Minibinder design against the Giardia intestinalis AP complex subunit sigma

Target, AP complex subunit sigma: MIEFVLIFNGQSEIRLLKWYKVLLAAEQAAAIQLAIRTVKLHASLSNGIIDWDRGSLILRQYADLTIVFAVENSDNKLLAHEMIHFFATCLDRYFGGVSELDLIFNYLKAYHVLDEIIMNGRFCEASTKAIVKASTAHDQFELANIN

Starting binder, 94 residues: SESKRQELLNKAYDELQELIDSEPGLSPEEKEAFKQEARDAFDKYMASEDKSKDSFRKLLNAMINVFFLIGPDSDNEAQMEKILDLFKELYKSQ

All structures and binding effects described here are computed predictions rather than measurements.

Candidate 1. The substitutions M80Q and K88V both fall in binder helix 4, where Met80 rests on target Leu108 and Lys88 on target Phe105. The candidate is predicted to bind far worse than the starting design, which remains the current lead. No reliable bound arrangement emerges, so its contacts are unknown. A polar amide may suit Leu108 poorly, and valine may be too short to reach Phe105, but the two effects cannot be separated.

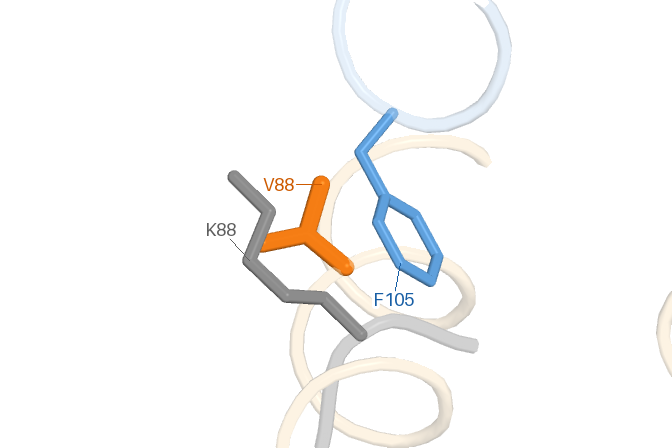
K88V beside target Phe105, with the variant laid onto the earlier design's pose (old side chain gray, new one orange, target residues blue). In every panel, a dashed line is a polar contact in that particular model; some don't hold up in repeat predictions, and the text doesn't count them.

Candidate 2. F68Y alters a helix 3 residue that touches target Ile14, Arg15, Leu16, Leu17 and Tyr107, while E77L removes a helix 4 hydrogen bond to target His112. The pair ranks about level with the current lead and is not kept. Tyr68 touches only Ile14 and Leu17, and Leu77 meets Leu108. Binder Ile64 also picks up target Arg15, and binder Leu84 reaches target Phe105, so new packing may offset what is lost.

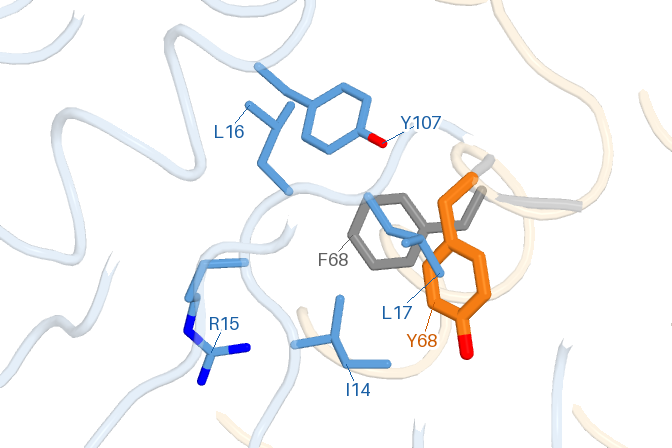
F68Y with target Ile14, Arg15, Leu16, Leu17 and Tyr107.

Candidate 3. L69M replaces a leucine in binder helix 3 that only grazes target Ala25. It is predicted to be harmless but no help, and the current lead stays. Met69 has no lasting contact with the target, which suggests that this position contributes little.

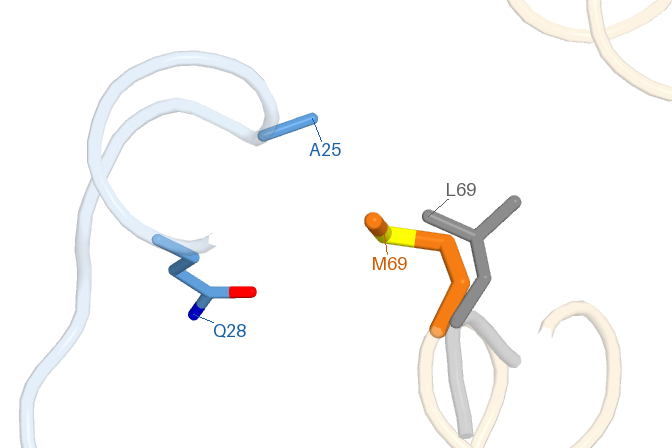
L69M near target Ala25 and Gln28.

Candidate 4. A33Y puts a large aromatic side chain in binder helix 2, where the alanine has no consistent target contact. The candidate is a better predicted binder and becomes the current lead. Tyr33 does not settle against the target either, and binder Ile64 loses its contact with target Ile104. The contacts do not explain the gain.

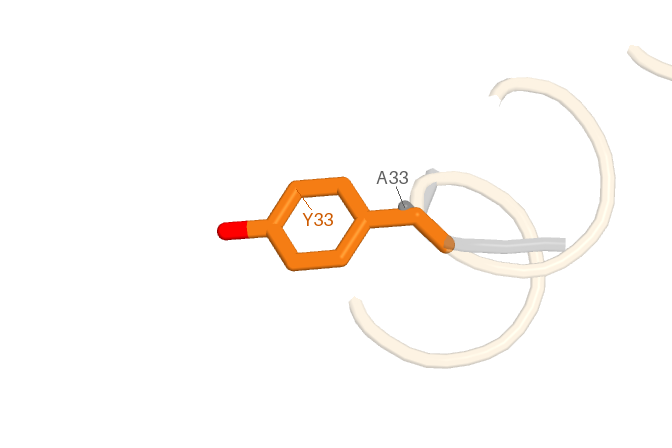
A33Y, with no target residue close enough to be drawn.

Candidate 5. L84M changes a helix 4 leucine that sits against target Leu108. It ranks worse than the current lead and is dropped. Met84 spreads over target Phe105, Tyr107 and Leu108, while binder Ile64 trades target Tyr107 for Ile104. Touching more residues need not mean a better fit: the flexible methionine may fill this space less snugly than a branched leucine.

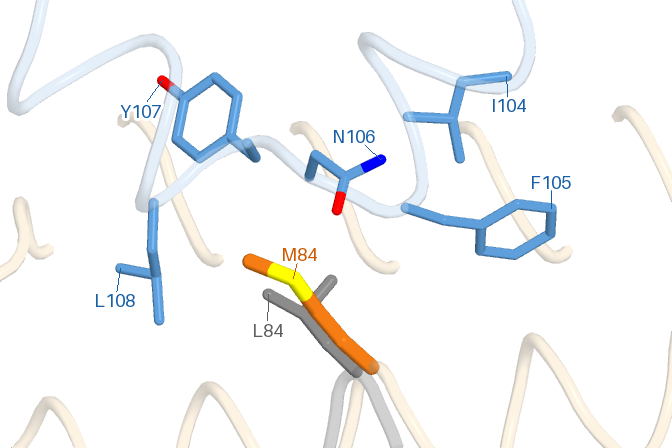
L84M with target Ile104, Phe105, Asn106, Tyr107 and Leu108.

Candidate 6. I64F and F67I exchange the side chains of two helix 3 residues, both of which lie against target Tyr107. The swap comes out behind in the prediction and is set aside. Phe64 contacts target Ile104 instead, while Ile67 stays on Tyr107. Binder Leu60 loses target Phe105, and binder Phe34 meets target Ala25. Although the composition is unchanged, the location of the ring seems to matter.

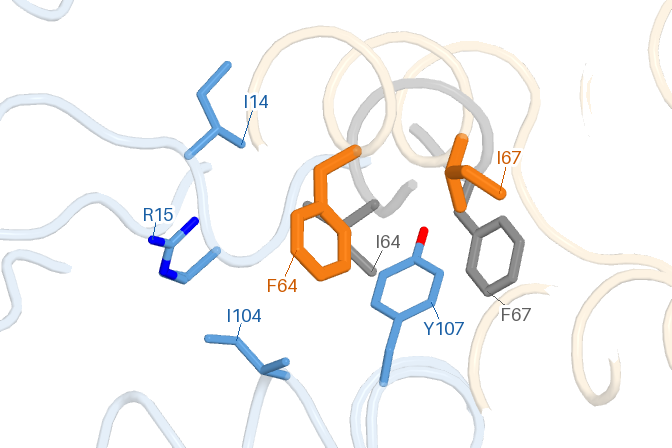
I64F and F67I with target Ile14, Arg15, Ile104 and Tyr107.

Candidate 7. E30D shortens a helix 2 residue with no regular target contact, and F68N removes the binder ring that spans target Ile14 through Leu17 and Tyr107. The candidate is predicted to bind better, and both substitutions join A33Y in the current lead. Asp30 stays clear of the target. Asn68 touches Leu16, Leu17 and Tyr107, forming hydrogen bonds to the Leu17 backbone and to Tyr107, and binder Ile64 gains target Arg15 and Ile104. A small amide bridging a target strand and helix is a plausible reason, though neither substitution is tested alone.

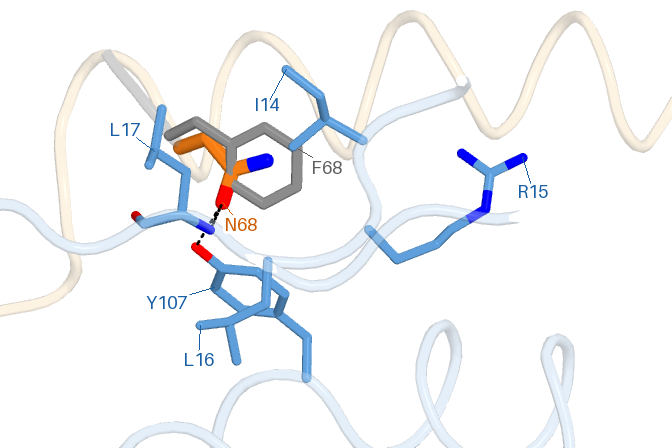
F68N with target Ile14, Arg15, Leu16, Leu17 and Tyr107.

Candidate 8. F67I, this time by itself, replaces the helix 3 ring lying on target Tyr107. It is predicted to be harmful and is not adopted. Ile67 still touches Tyr107, but binder Leu60 loses target Ile104 and Phe105, and binder Ile64 loses target Arg15. Binder Asp30 and Phe34 now meet target Ala25, with Asp30 hydrogen bonding to its backbone. The binder appears to shift, perhaps because an aromatic ring at 67 helps seat helix 3.

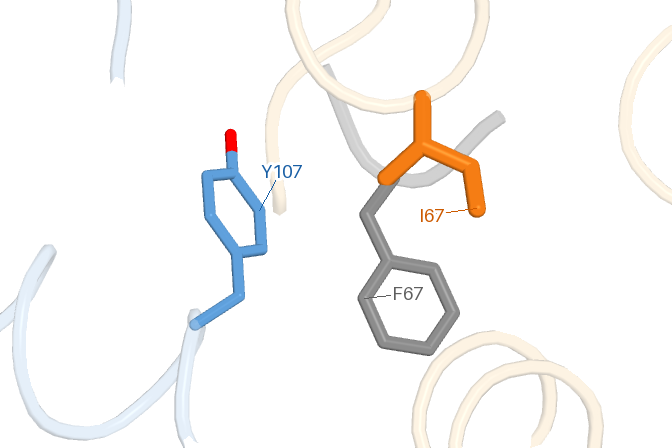
F67I beside target Tyr107.

Candidate 9. L69M returns, at a helix 3 position now without a stable target contact, together with M80I, at the helix 4 methionine on target Leu108. The prediction is essentially unchanged, so the current lead stands. Met69 remains off the target and Ile80 keeps the Leu108 contact. A different hydrophobic side chain of similar size apparently serves at 80.

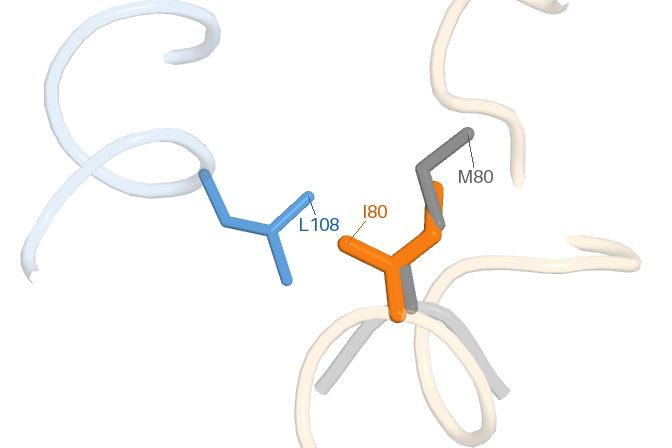
M80I beside target Leu108.

Candidate 10. P72F and L84F introduce two aromatic rings. Binder Pro72, in the loop between helices 3 and 4, touches target Tyr107, Leu108 and Tyr111, and binder Leu84 now touches Tyr107 and Leu108. The result is a much poorer predicted binder and is discarded. Phe72 loses Tyr107 and Phe84 loses Leu108. Binder Phe56 gains target Phe105, but binder Leu60, Glu77 and Tyr91 lose target Phe105, Leu108 and Leu101, respectively. The added bulk may crowd a close-fitting patch, with either ring or both responsible.

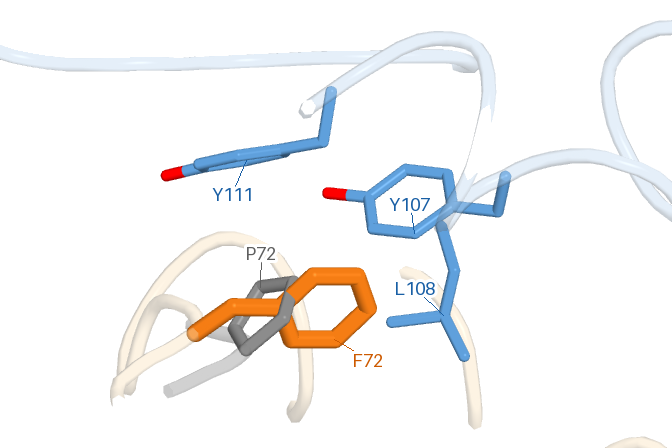
P72F with target Tyr107, Leu108 and Tyr111.

Candidate 11. P72I changes the same loop proline on target Tyr107, Leu108 and Tyr111, while E77P replaces the helix 4 glutamate that touches target Leu108 and hydrogen bonds to His112. The pair ranks far worse, leaving the current lead in place. Ile72 loses Leu108, Pro77 only brushes it, and the His112 bond is gone. Binder Asn68 also loses target Leu16. Since proline restricts the backbone, removing one and adding another may reshape the loop and the adjoining helix.

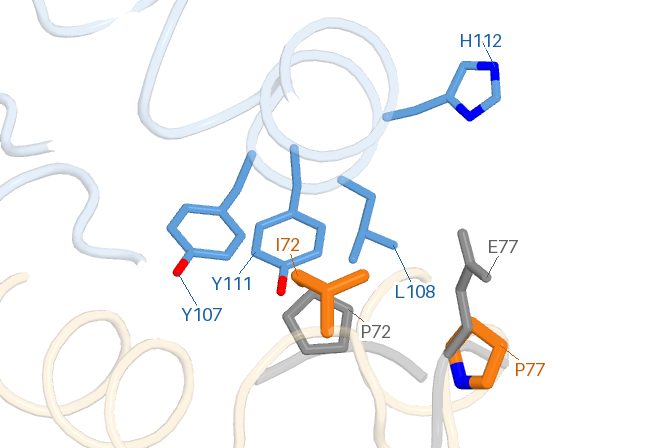
P72I and E77P with target Tyr107, Leu108, Tyr111 and His112.

Candidate 12. M80A trims the binder side chain on target Leu108, and F87R places a charge in helix 4 where the phenylalanine scarcely reaches target Phe105. This candidate falls far behind in the prediction and is rejected. Ala80 has no lasting contact, while Arg87 lies against target Ile104 and hydrogen bonds to its backbone. Binder Leu60 loses Ile104 and Phe105, binder Ile64 loses target Arg15, and binder Asp30 and Tyr33 meet target Ala25. A gap beside Leu108, an arginine intruding on hydrophobic packing, or both could be the cause.

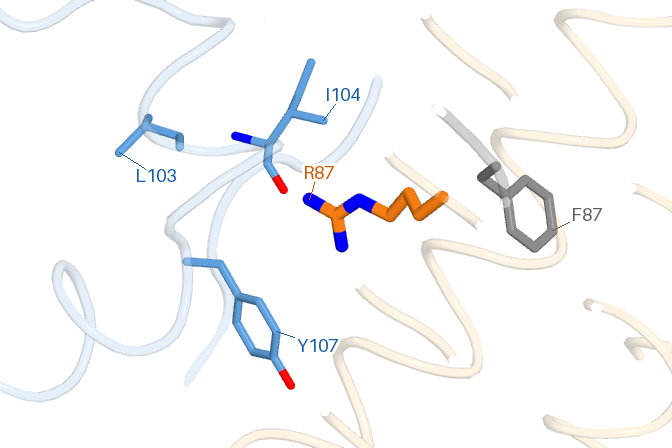
F87R with target Leu103, Ile104 and Tyr107, with the old binder laid onto the new pose.

Candidate 13. L60F enlarges the helix 3 residue resting on target Ile104 and Phe105. It is predicted to be neutral and is not carried forward. Phe60 keeps both contacts, suggesting that this site has room for a nonpolar ring but gains nothing from it.

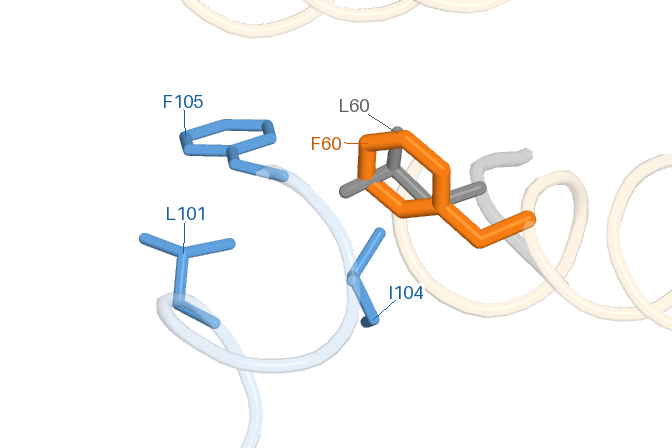
L60F with target Leu101, Ile104 and Phe105.

Candidate 14. K58R changes a helix 3 lysine with no persistent target contact, and F87S removes the helix 4 ring that grazes target Phe105. The candidate ranks about the same as the current lead, which is retained. Arg58 stays off the target, Ser87 is as marginal as the ring was, and the backbone of binder Phe67 gains a hydrogen bond to target Tyr107. The ring at 87 seems dispensable for predicted binding.

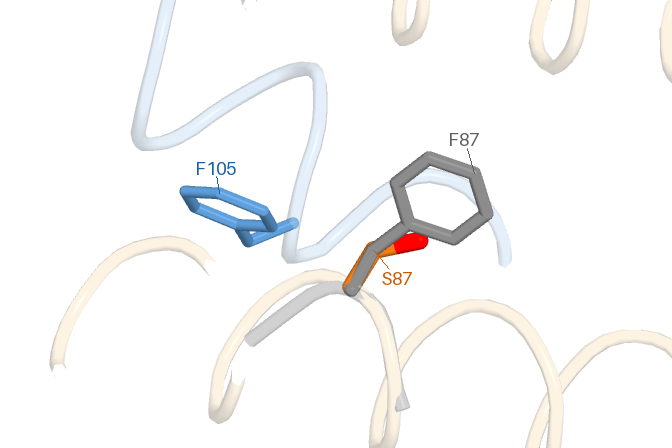
F87S near target Phe105.

Candidate 15. N65R and F67Y both sit in binder helix 3, where Asn65 lightly touches target Ile14 and Phe67 lies on target Tyr107. They are predicted to bind about as well as the current lead and are not kept. Arg65 finds no regular partner, while Tyr67 holds the Tyr107 contact. Set beside the isoleucine in candidate 8, this suggests that an aromatic ring is what counts at 67.

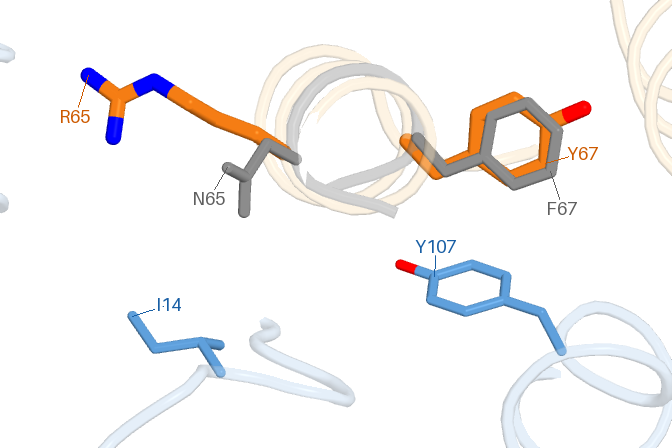
F67Y and N65R with target Ile14 and Tyr107.

Candidate 16. L60Y replaces the helix 3 leucine on target Ile104 and Phe105, and N68Y replaces the asparagine that hydrogen bonds to target Leu17 and Tyr107. The candidate is a poorer predicted binder and goes no further. Tyr60 keeps only Ile104. Tyr68 touches Ile14, Arg15, Leu17 and Tyr107 and bonds to the Ile14 backbone, but both of the asparagine's bonds are lost. Binder Ile64 loses all its target contacts, while binder Leu69 and Phe87 gain target Ala25 and Phe105, respectively. Bulk at 68 or a hydroxyl at 60 may unseat helix 3.

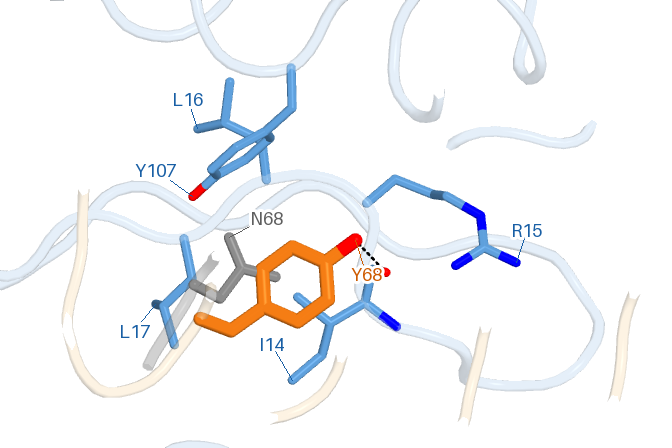
N68Y with target Ile14, Arg15, Leu16, Leu17 and Tyr107.

Candidate 17. N68Q adds one methylene to the binder amide that touches target Leu16 and bonds to Leu17 and Tyr107. The substitution is predicted to be harmful, so Asn68 stays. Gln68 touches only target Ile14 and makes neither hydrogen bond, and binder Glu77 loses target Leu108. The chemical group is the same, so the longer side chain probably carries it out of position.

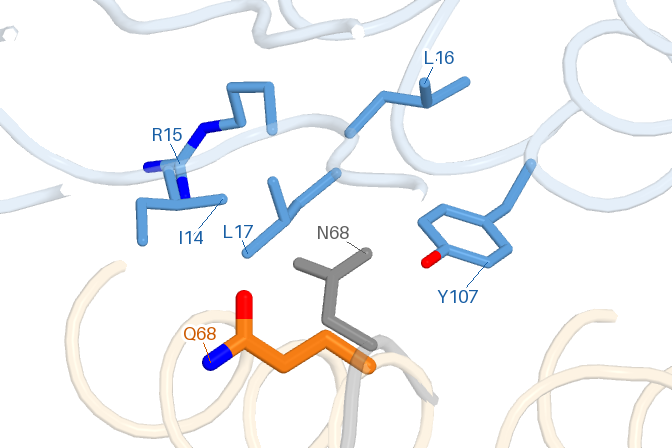
N68Q with target Ile14, Arg15, Leu16, Leu17 and Tyr107.

Candidate 18. F87M replaces the helix 4 phenylalanine at the fringe of target Phe105. The prediction hardly moves, and the current lead is unchanged. Met87 likewise only skims Phe105, consistent with a peripheral position.

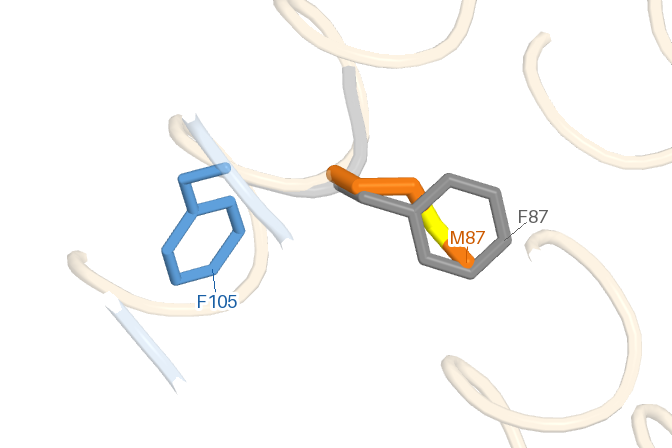
F87M near target Phe105.

The best design overall is candidate 7, which carries E30D, A33Y and F68N. It is predicted to bind far better than the starting design, and its interface is modelled with confidence.

Final binder: SESKRQELLNKAYDELQELIDSEPGLSPEDKEYFKQEARDAFDKYMASEDKSKDSFRKLLNAMINVFNLIGPDSDNEAQMEKILDLFKELYKSQ

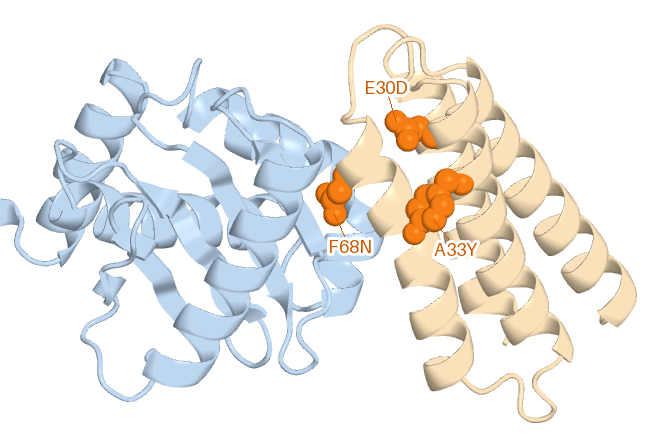
The whole final complex, with the target pale blue, the binder pale orange and side chains that differ from the start as orange spheres.

The predictions favor close hydrophobic packing on target Leu101, Ile104, Phe105, Tyr107, Leu108 and Tyr111. In binder helix 3, this means leucine or phenylalanine at 60, isoleucine at 64 and an aromatic ring at 67. In helix 4, it means methionine or isoleucine at 80 and leucine at 84, with Lys88 and Tyr91 covering target Phe105. Binder Pro72 is best retained, although it is only ever replaced alongside another substitution.

At the polar edge, the predictions favor asparagine at binder position 68, whose length suits hydrogen bonds to the target Leu17 backbone and Tyr107. Binder Arg57 forms a salt bridge with target Glu100, and binder Asn61 bonds to target Glu13 and Arg15, but neither is varied. The bond from binder Glu77 to target His112 appears replaceable by hydrophobic packing. Binder positions 58, 65, 69 and 87 tolerate some change, and Tyr33 helps in the prediction for reasons the contacts leave open.

The predictions disfavor isoleucine at binder position 67, glutamine at 68 and methionine at 84. On the weaker evidence of paired substitutions, they also argue against small or polar residues at 80, valine at 88, rings at 64, 72 and 84, tyrosine at 60 or 68, proline at 77 and arginine at 87.